Mutations in a minibinder against a DUF4298 domain-containing protein from Anaerococcus

Target sequence: MMNIKKIKDMEEILVSHRKIIDDFNDALDKFKESQKYYEKLSNYYSSSAYMDDLEESNQTEISPNISQGIYSEDLVFDLIGDNYQTAVKMLEIGLDIIKKH

Starting binder sequence: SAYEKLGMSEEEFKKLSEKIFKLILKGAAPVIFIEGEEGEKAIKEAAKKILAEFKKEGITDKEIEVTLKDLLKKRGPKARRFIKAILEELLA

Computed backbone of the complex, before any changes:
């Protein structure tokens, strides 16, 4: 015999999980679209042009109002690591869901 | 210069150096945020794998050593940790 409290609790879970799925799929689409731009940055970071530009930036003061975080080499290195670790997290969560199905 | 030591053109060396550094980034990404003693062990293991990838790609020991020493002068602190570890594995 079902009770009203259980029905309400289950309805709340249904609604909440649907919203989480929808928000995650939207973010996942944005993440997928951003990979092509990330690849441009990663390729630039590993290129000889990056090293030439970095050397030039060290010898020339560029406008103090322009962000140049890309020439803080550790920030790009960290982003490359974060992009990989995000993919690992997605695979781990995905595998856990599939295995429990 | 590094390209003169290897007997290649500057343009050939730029392509080799880019290829080597891309392989370093690929191998470093899984372990970049592991800290402490575990992090040092992970960097050593990654260096072994990265060195194996260089050899799988047909990059000679001389090309690796000369290029890594050049990169060590040019790259930032976090990349240098991996470059040093790879050199240690190569020269061990």
């Amino acid at each position: 015999m079902m009770n009203i409290k259980k029905i309400k609790d289950m309805e709340e879970i249904l609604v909440s999980h649907r919203k989480i799925i929808d928000d995650f799929n939207d973010a996942l689409d944005k993440f997928k679209e951003s990979q092509k731009y990330y690849e441009k940055l990663s390729n630039y970071y590993s290129s000889s042009a990056y090293m030439d530009d970095l050397e030039e930036s060290n010898q020339t003061e560029i406008s103090p109002n322009i962000s140049q975080g890309i020439y803080s080499e550790d920030l790009v290195f960290d982003l490359i690591g974060d992009n990989y670790q995000t993919a690992v997290k997605m695979l781990e969560i995905g595998l856990d869901i599939i295995k429990k199905h | 210069s590094a390209y003169e030591k290897l007997g290649m053109s500057e343009e050939e060396f730029k392509k080799l150096s880019e290829k080597i550094f891309k392989l370093i980034l690929k191998g470093a990404a899984p372990v970049i945020f592991i800290e402490g003693e575990e992090g040092e062990k992970a960097i050593k293991e990654a260096a072994k794998k990265i060195l194996a990838e260089f050899k799988k790609e047909g990059i000679t020991d001389k090309e690796i050593e000369v290029t890594l020493k050049d990169l060590l002068k040019k790259r930032g602190p976090k990349a240098r940790r991996f470059i040093k570890a790879i050199l240690e594995e190569l020269l061990a």

Every structure and binding outcome described here was predicted by computation, and none was measured.

Mutant 1. Changing the binder's phenylalanine 21 to lysine and lysine 22 to arginine gave a complex predicted to be far looser than the reference, meaning the best design so far, here the starting one. In the binder's second helix, Phe21 had rested against the target's Tyr45 and Ser46, and Lys22 against Ser46. The mutant could not be placed reliably on the target. Trading an aromatic ring for a charge beside Tyr45 was a plausible cause, although the mutations were not tested separately.

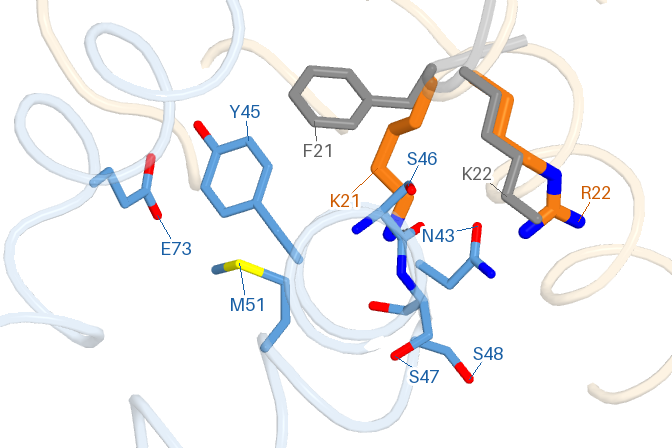
Phenylalanine 21 to lysine and lysine 22 to arginine near the target's Tyr45 and Ser46, with old side chains in gray, new ones in orange and target residues in blue. These views use one predicted model apiece and draw its polar contacts as dashes; the description keeps to bonds found in a majority of the models.

Mutant 2. Once glutamate 18 was changed to aspartate and alanine 28 to leucine, the predicted interaction was undermined. Both positions lay in the second helix, where Glu18 had touched the target's Ser47 and Ala28 had only grazed its Phe77. Again no dependable binding arrangement emerged, so the model could not show whether the shorter acid or the bulkier leucine was responsible.

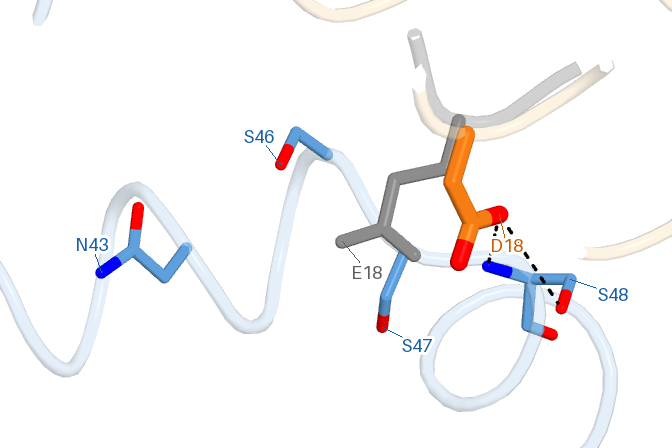
Glutamate 18 to aspartate, beside the target's Ser46, Ser47 and Ser48.

Mutant 3. Introduced together, phenylalanine 21 to tyrosine and proline 77 to glutamate were a predicted improvement for binding. Tyr21 kept the ring's contacts with the target's Tyr45 and Ser46 and added a hydrogen bond to Tyr45. In the fifth helix, Pro77 had brushed the target's Asp74, and Glu77 now put a like charge near it. The hydrogen bond seemed the likelier source of the gain, but both mutations were carried into the new reference.

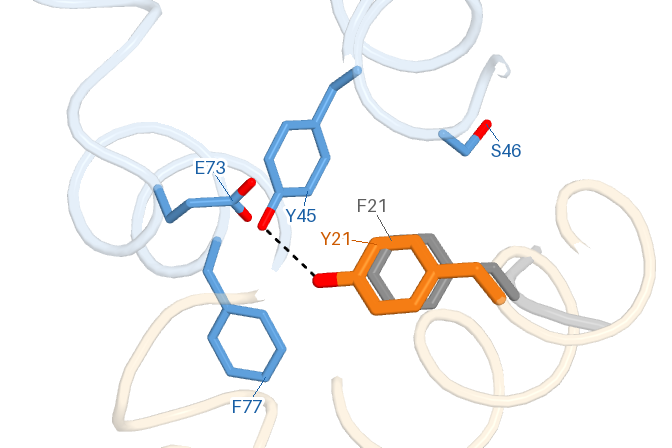
Phenylalanine 21 to tyrosine, with the target's Tyr45, Ser46, Glu73 and Phe77.

Mutant 4. With glutamate 18 changed to tryptophan and proline 30 to isoleucine, the modelled complex was probably looser than the reference. There, Glu18 had hydrogen-bonded to the backbone and side chain of the target's Ser48. Trp18 gave these up for a hydrogen bond to Ser46. In the loop after the second helix, Ile30 preserved the proline's contact with the target's Tyr84 and its backbone hydrogen bond to Gln85, while the binder's Phe33 lost touch with the target's Asp78. The larger change was at position 18, though altered loop shape may also have mattered.

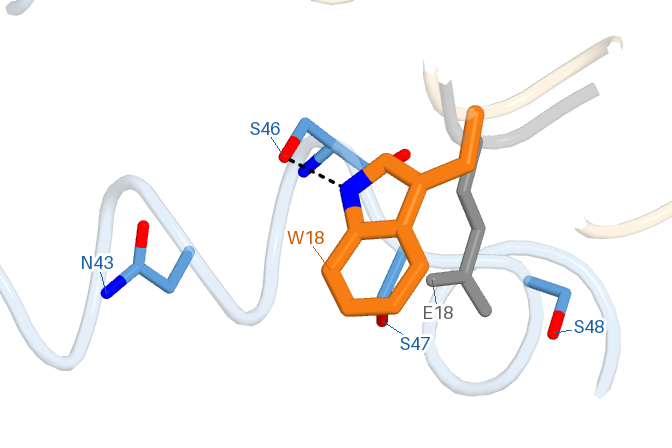
Glutamate 18 to tryptophan, near the target's Ser46, Ser47 and Ser48.

Mutant 5. When lysine 14 became alanine and tyrosine 21 returned to phenylalanine, the computed interaction was weakened. Lys14, in the second helix, had lain against the target's Ser48 and formed a salt bridge with Asp52, whereas alanine scarcely reached Ser48. Phe21 kept the ring contacts but lacked the hydroxyl needed to hydrogen-bond with the target's Tyr45. Either loss could have contributed.

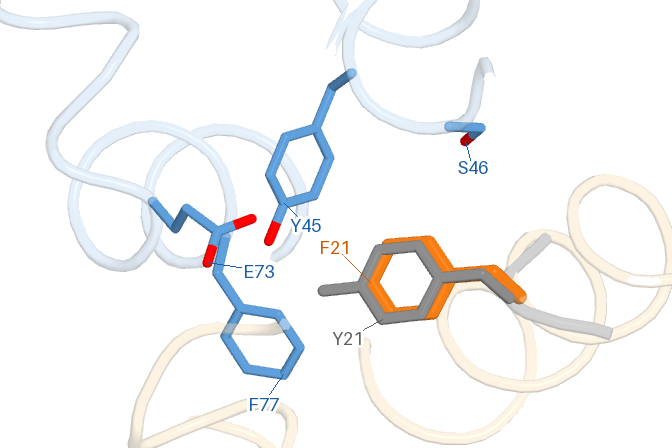
Tyrosine 21 to phenylalanine, beside the target's Tyr45 and Ser46.

Mutant 6. On its own, phenylalanine 33 to histidine was predicted to improve binding. From its loop, Phe33 had touched the target's Asp78, Gly81, Asp82 and Gln85. His33 met only Gln85, and the binder's Ala29 also lost a backbone hydrogen bond to that residue. The reduced contact did not itself explain the gain, but a nonpolar ring may have been a poor neighbour for aspartates, which favor exposure to water. His33 was carried forward.

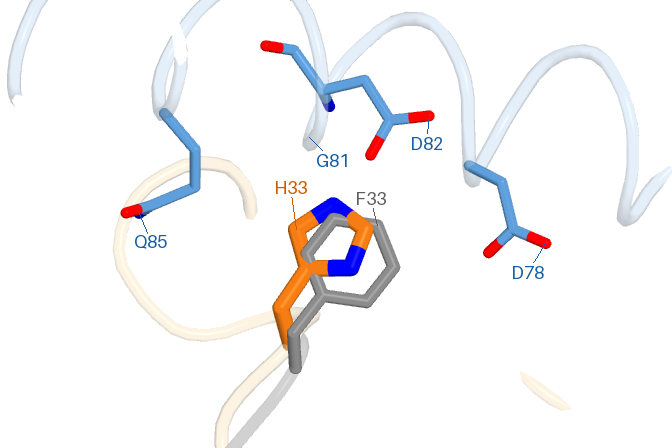
Phenylalanine 33 to histidine, with the target's Asp78, Gly81, Asp82 and Gln85.

Mutant 7. Replacing arginine 75 with tyrosine gave a probably looser complex in the prediction. Arg75, in the loop after the fourth helix, had hydrogen-bonded to the backbone of the target's Tyr45, leaned on Met51 and formed a salt bridge with Glu73. Tyr75 retained the hydrogen bond and lay against Tyr45, Tyr50 and Met51, but had no charge to offer Glu73. The added aromatic contact apparently did not make up for the arginine.

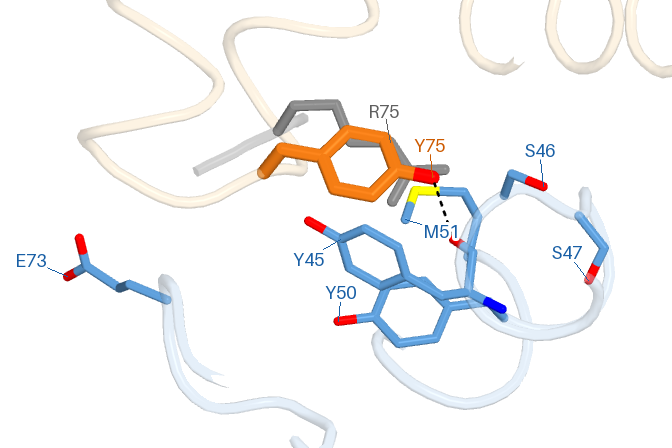
Arginine 75 to tyrosine, among the target's Tyr45, Tyr50, Met51 and Glu73.

Mutant 8. After alanine 29 was changed to leucine and lysine 78 to glutamate, the predicted interaction was undermined. At the end of the second helix, Leu29 added the target's Ile80 to the alanine's contact with Tyr84 and made a backbone hydrogen bond to Gln85. In the fifth helix, however, Glu78 replaced the lysine's salt bridge to the target's Asp78 with a negative charge close to both Asp74 and Asp78. Repulsion probably outweighed anything the leucine offered.

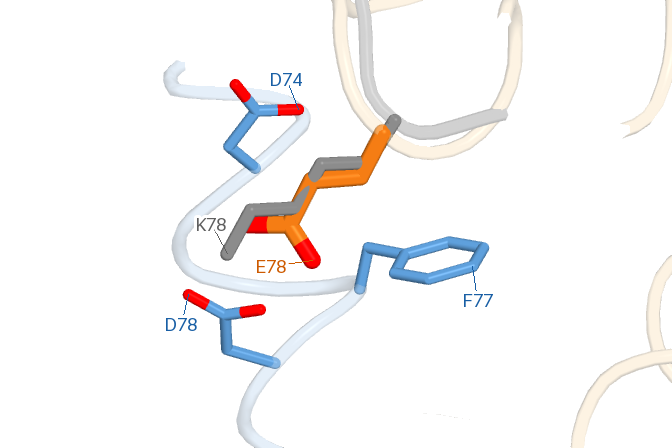
Lysine 78 to glutamate, facing the target's Asp74, Phe77 and Asp78.

Mutant 9. Introduced alone, lysine 14 to aspartate was a neutral change for predicted binding, and the reference was kept. Asp14 still touched the target's Ser48, but the salt bridge with Asp52 was gone. That ion pair therefore seemed dispensable, which made the missing Tyr21 hydroxyl the stronger suspect in mutant 5.

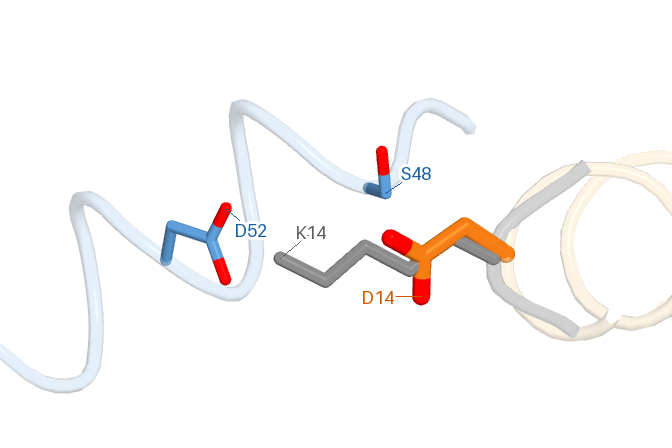
Lysine 14 to aspartate, near the target's Ser48 and Asp52.

Mutant 10. Changing alanine 29 to isoleucine and isoleucine 32 to serine gave a complex predicted to be tighter than the reference. Ala29 had reached only the target's Tyr84, while Ile29 spanned Phe77, Ile80, Gly81 and Tyr84, a surface suited to a branched hydrocarbon. In the adjoining loop, Ser32 kept the contact with Phe77 but gave up Gly81. The binder's Leu25 also lost the target's Ile80, and its Phe82 lost Phe77. Ile29 appeared to take over this patch, perhaps helped by the room left at position 32. Both mutations entered the reference.

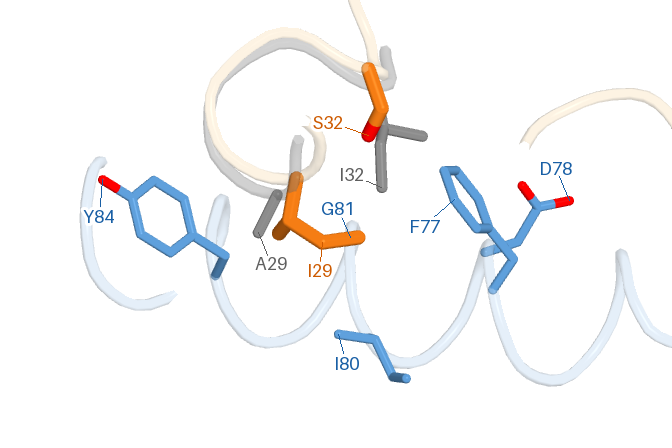
Alanine 29 to isoleucine and isoleucine 32 to serine, against the target's Phe77, Ile80, Gly81 and Tyr84.

Mutant 11. Once glutamate 18 was changed to tyrosine and lysine 78 to arginine, the modelled interaction was weakened. Tyr18 lay against the target's Ser46 and Ser47 but lost the glutamate's hydrogen bond to the Ser48 backbone. Arg78 kept a salt bridge with the target's Asp78 and added one with Asp74. Since that charge pairing looked favorable, suspicion fell mainly on the ring at position 18.

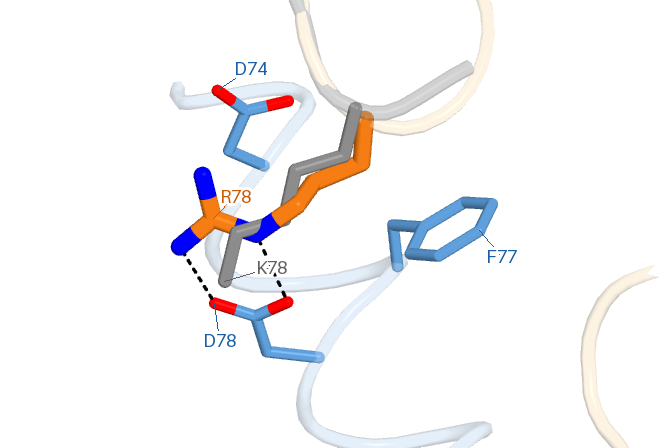
Lysine 78 to arginine, with the target's Asp74, Phe77 and Asp78.

Mutant 12. Taken together, histidine 33 to glycine and glutamate 77 to glutamine were neutral for predicted binding and were not retained. His33, which in the current reference hydrogen-bonded to the target's Gln85, gave way to a residue with no lasting contact. Gln77 removed the like charge near the target's Asp74 and made a backbone hydrogen bond to it. A loss and a gain may have cancelled, or neither may have mattered much.

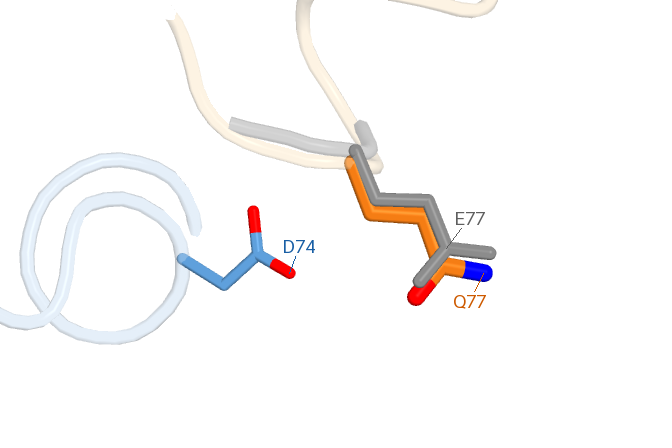
Glutamate 77 to glutamine, beside the target's Asp74.

Mutant 13. With tyrosine 21 changed to valine and arginine 75 to phenylalanine, the computed complex was probably looser than the reference. Val21 touched the target's Ser46 but no longer reached Tyr45. Phe75 lay against the target's Tyr45, Tyr50 and Met51, without the arginine's salt bridge to Glu73 or hydrogen bond to the Tyr45 backbone. Both mutations removed polar interactions from the same region, and their shares could not be separated.

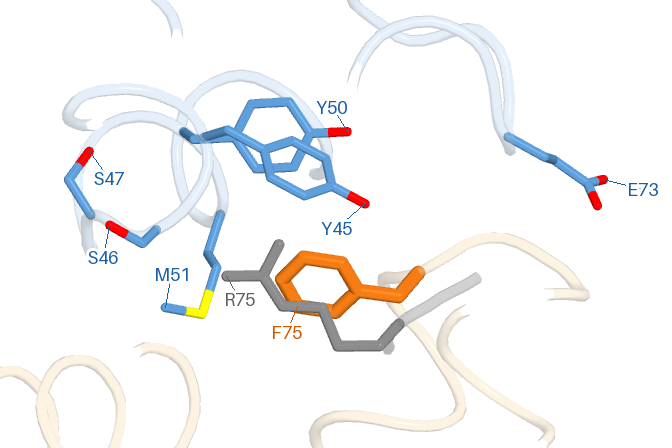
Arginine 75 to phenylalanine, among the target's Tyr45, Tyr50, Met51 and Glu73.

Mutant 14. When glutamate 18 alone became asparagine, the predicted interaction was undermined. Like the glutamate, Asn18 touched the target's Ser47 and hydrogen-bonded to the backbone of Ser48, so the contacts did not explain the result. Glutamate's combination of length and charge may have mattered, as the aspartate, tryptophan and tyrosine mutants each lacked it too.

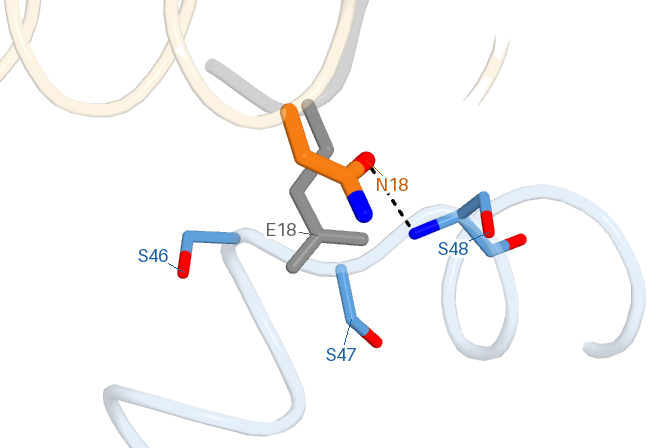
Glutamate 18 to asparagine, near the target's Ser46, Ser47 and Ser48.

Mutant 15. Introduced as a pair, lysine 22 to proline and lysine 74 to tyrosine were neutral for modelled binding, leaving the reference in place. Pro22 still touched the target's Ser46, although proline usually strains a helix. In the fourth helix, Tyr74 kept the lysine's contact with the target's Met51, reached Leu54 and hydrogen-bonded to Glu55. Meanwhile the binder's Arg75 lost its contact with Met51 and its salt bridge with Glu73, which may have offset those gains.

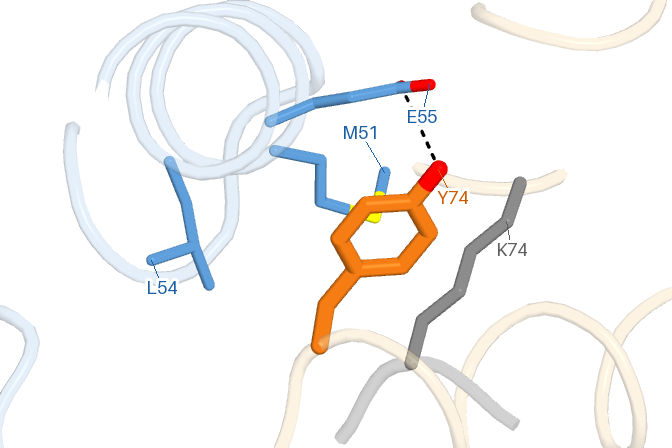
Lysine 74 to tyrosine, with the target's Met51, Leu54 and Glu55.

Mutant 16. Changing lysine 74 to asparagine and alanine 79 to tryptophan gave a complex predicted to be looser than the reference. Asn74 preserved the contact with the target's Met51. In the fifth helix, Ala79 had touched only the target's Phe77, whereas Trp79 also pressed against Tyr45 and hydrogen-bonded to it. The binder's Tyr21 lost its hold on Tyr45, and Lys22 no longer met Ser46. The large indole seemed to have displaced a better partner for Tyr45.

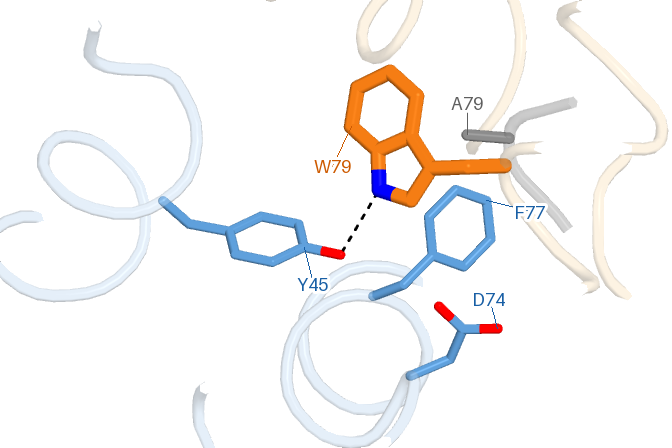
Alanine 79 to tryptophan, near the target's Tyr45, Asp74 and Phe77.

Mutant 17. Once serine 32 was changed to alanine and lysine 78 to arginine, the predicted interaction was preserved as in the reference, and neither mutation was adopted. Ala32 touched the target's Phe77 as the serine had. Arg78 again formed salt bridges with the target's Asp74 and Asp78, with no evident net benefit. Arginine thus appeared tolerable here, which supported Tyr18 as the cause of the setback in mutant 11.

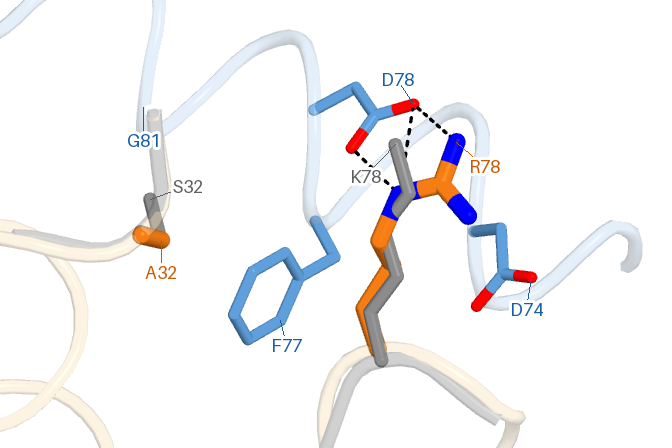
Lysine 78 to arginine and serine 32 to alanine, with the target's Asp74, Phe77, Asp78 and Gly81.

Mutant 18. By itself, tyrosine 21 to alanine was a setback for predicted binding. Ala21 made only glancing contact with the target's Ser46 and lost both the packing and the hydrogen bond with Tyr45. The binder's Arg75 shifted its packing from Met51 to Tyr45, apparently without compensating. This single mutation directly supported the value of the tyrosine side chain.

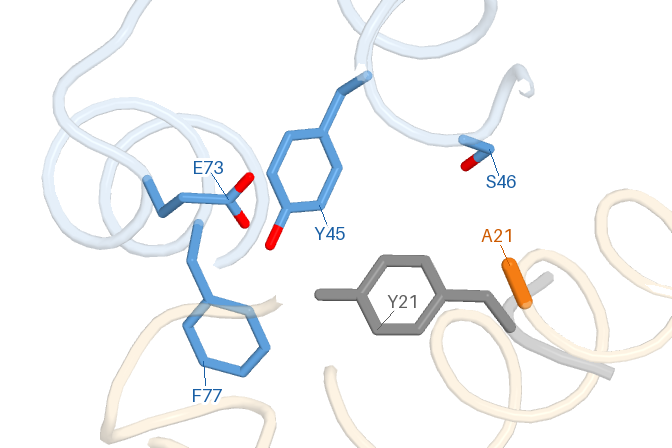
Tyrosine 21 to alanine, beside the target's Tyr45 and Ser46.

Mutant 19. With leucine 25 changed to phenylalanine, the modelled complex was probably looser than the reference. Leu25, in the second helix, had sat against the target's Tyr45 and Phe77. Phe25 kept those contacts and reached Ile80, but the binder's Ala79 lost touch with Phe77. The ring may have crowded a space that leucine already filled well.

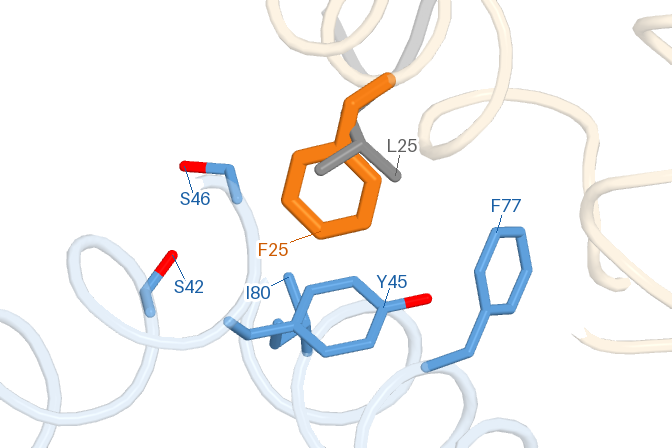
Leucine 25 to phenylalanine, among the target's Tyr45, Phe77 and Ile80.

The best design overall was mutant 10, which carried Tyr21, Ile29, Ser32, His33 and Glu77 in place of the starting residues. It was predicted to bind far better than the starting design, with a confidently modelled interface.

Final binder sequence: SAYEKLGMSEEEFKKLSEKIYKLILKGAIPVSHIEGEEGEKAIKEAAKKILAEFKKEGITDKEIEVTLKDLLKKRGEKARRFIKAILEELLA

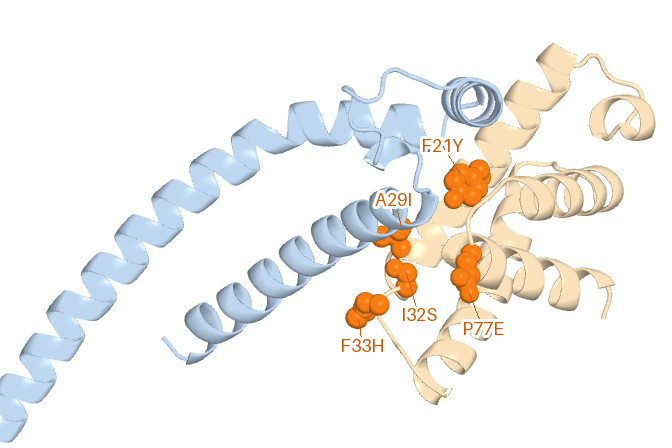
The whole final complex, with the target in pale blue, the binder in pale orange and the side chains that differ from the start as orange spheres.

The predictions favored a well-fitted cover for the target's Tyr45, Phe77, Ile80 and Tyr84. This came from a tyrosine at binder position 21, offering both a ring and a hydrogen bond to Tyr45, a leucine at 25, and an isoleucine at 29 paired with a small residue at 32. Shrinking position 21 was disfavored, as was adding bulk at 25 and, probably, at 79.

Around that core, the models favored positive side chains facing the target's acids: arginine at binder position 75 near Glu73, and lysine or arginine at 78 near Asp74 and Asp78. They preferred glutamate at 18, beside the target's Ser47 and Ser48, to every replacement tried, and histidine to phenylalanine at 33, near Gln85. Position 14 tolerated a charge reversal, and binder positions 22, 74 and 77 accepted changes in paired mutants. The predictions argued against an acid at 78 and against aromatic rings at 18 or 75, and they repeatedly failed to reward a larger side chain merely for touching more of the target.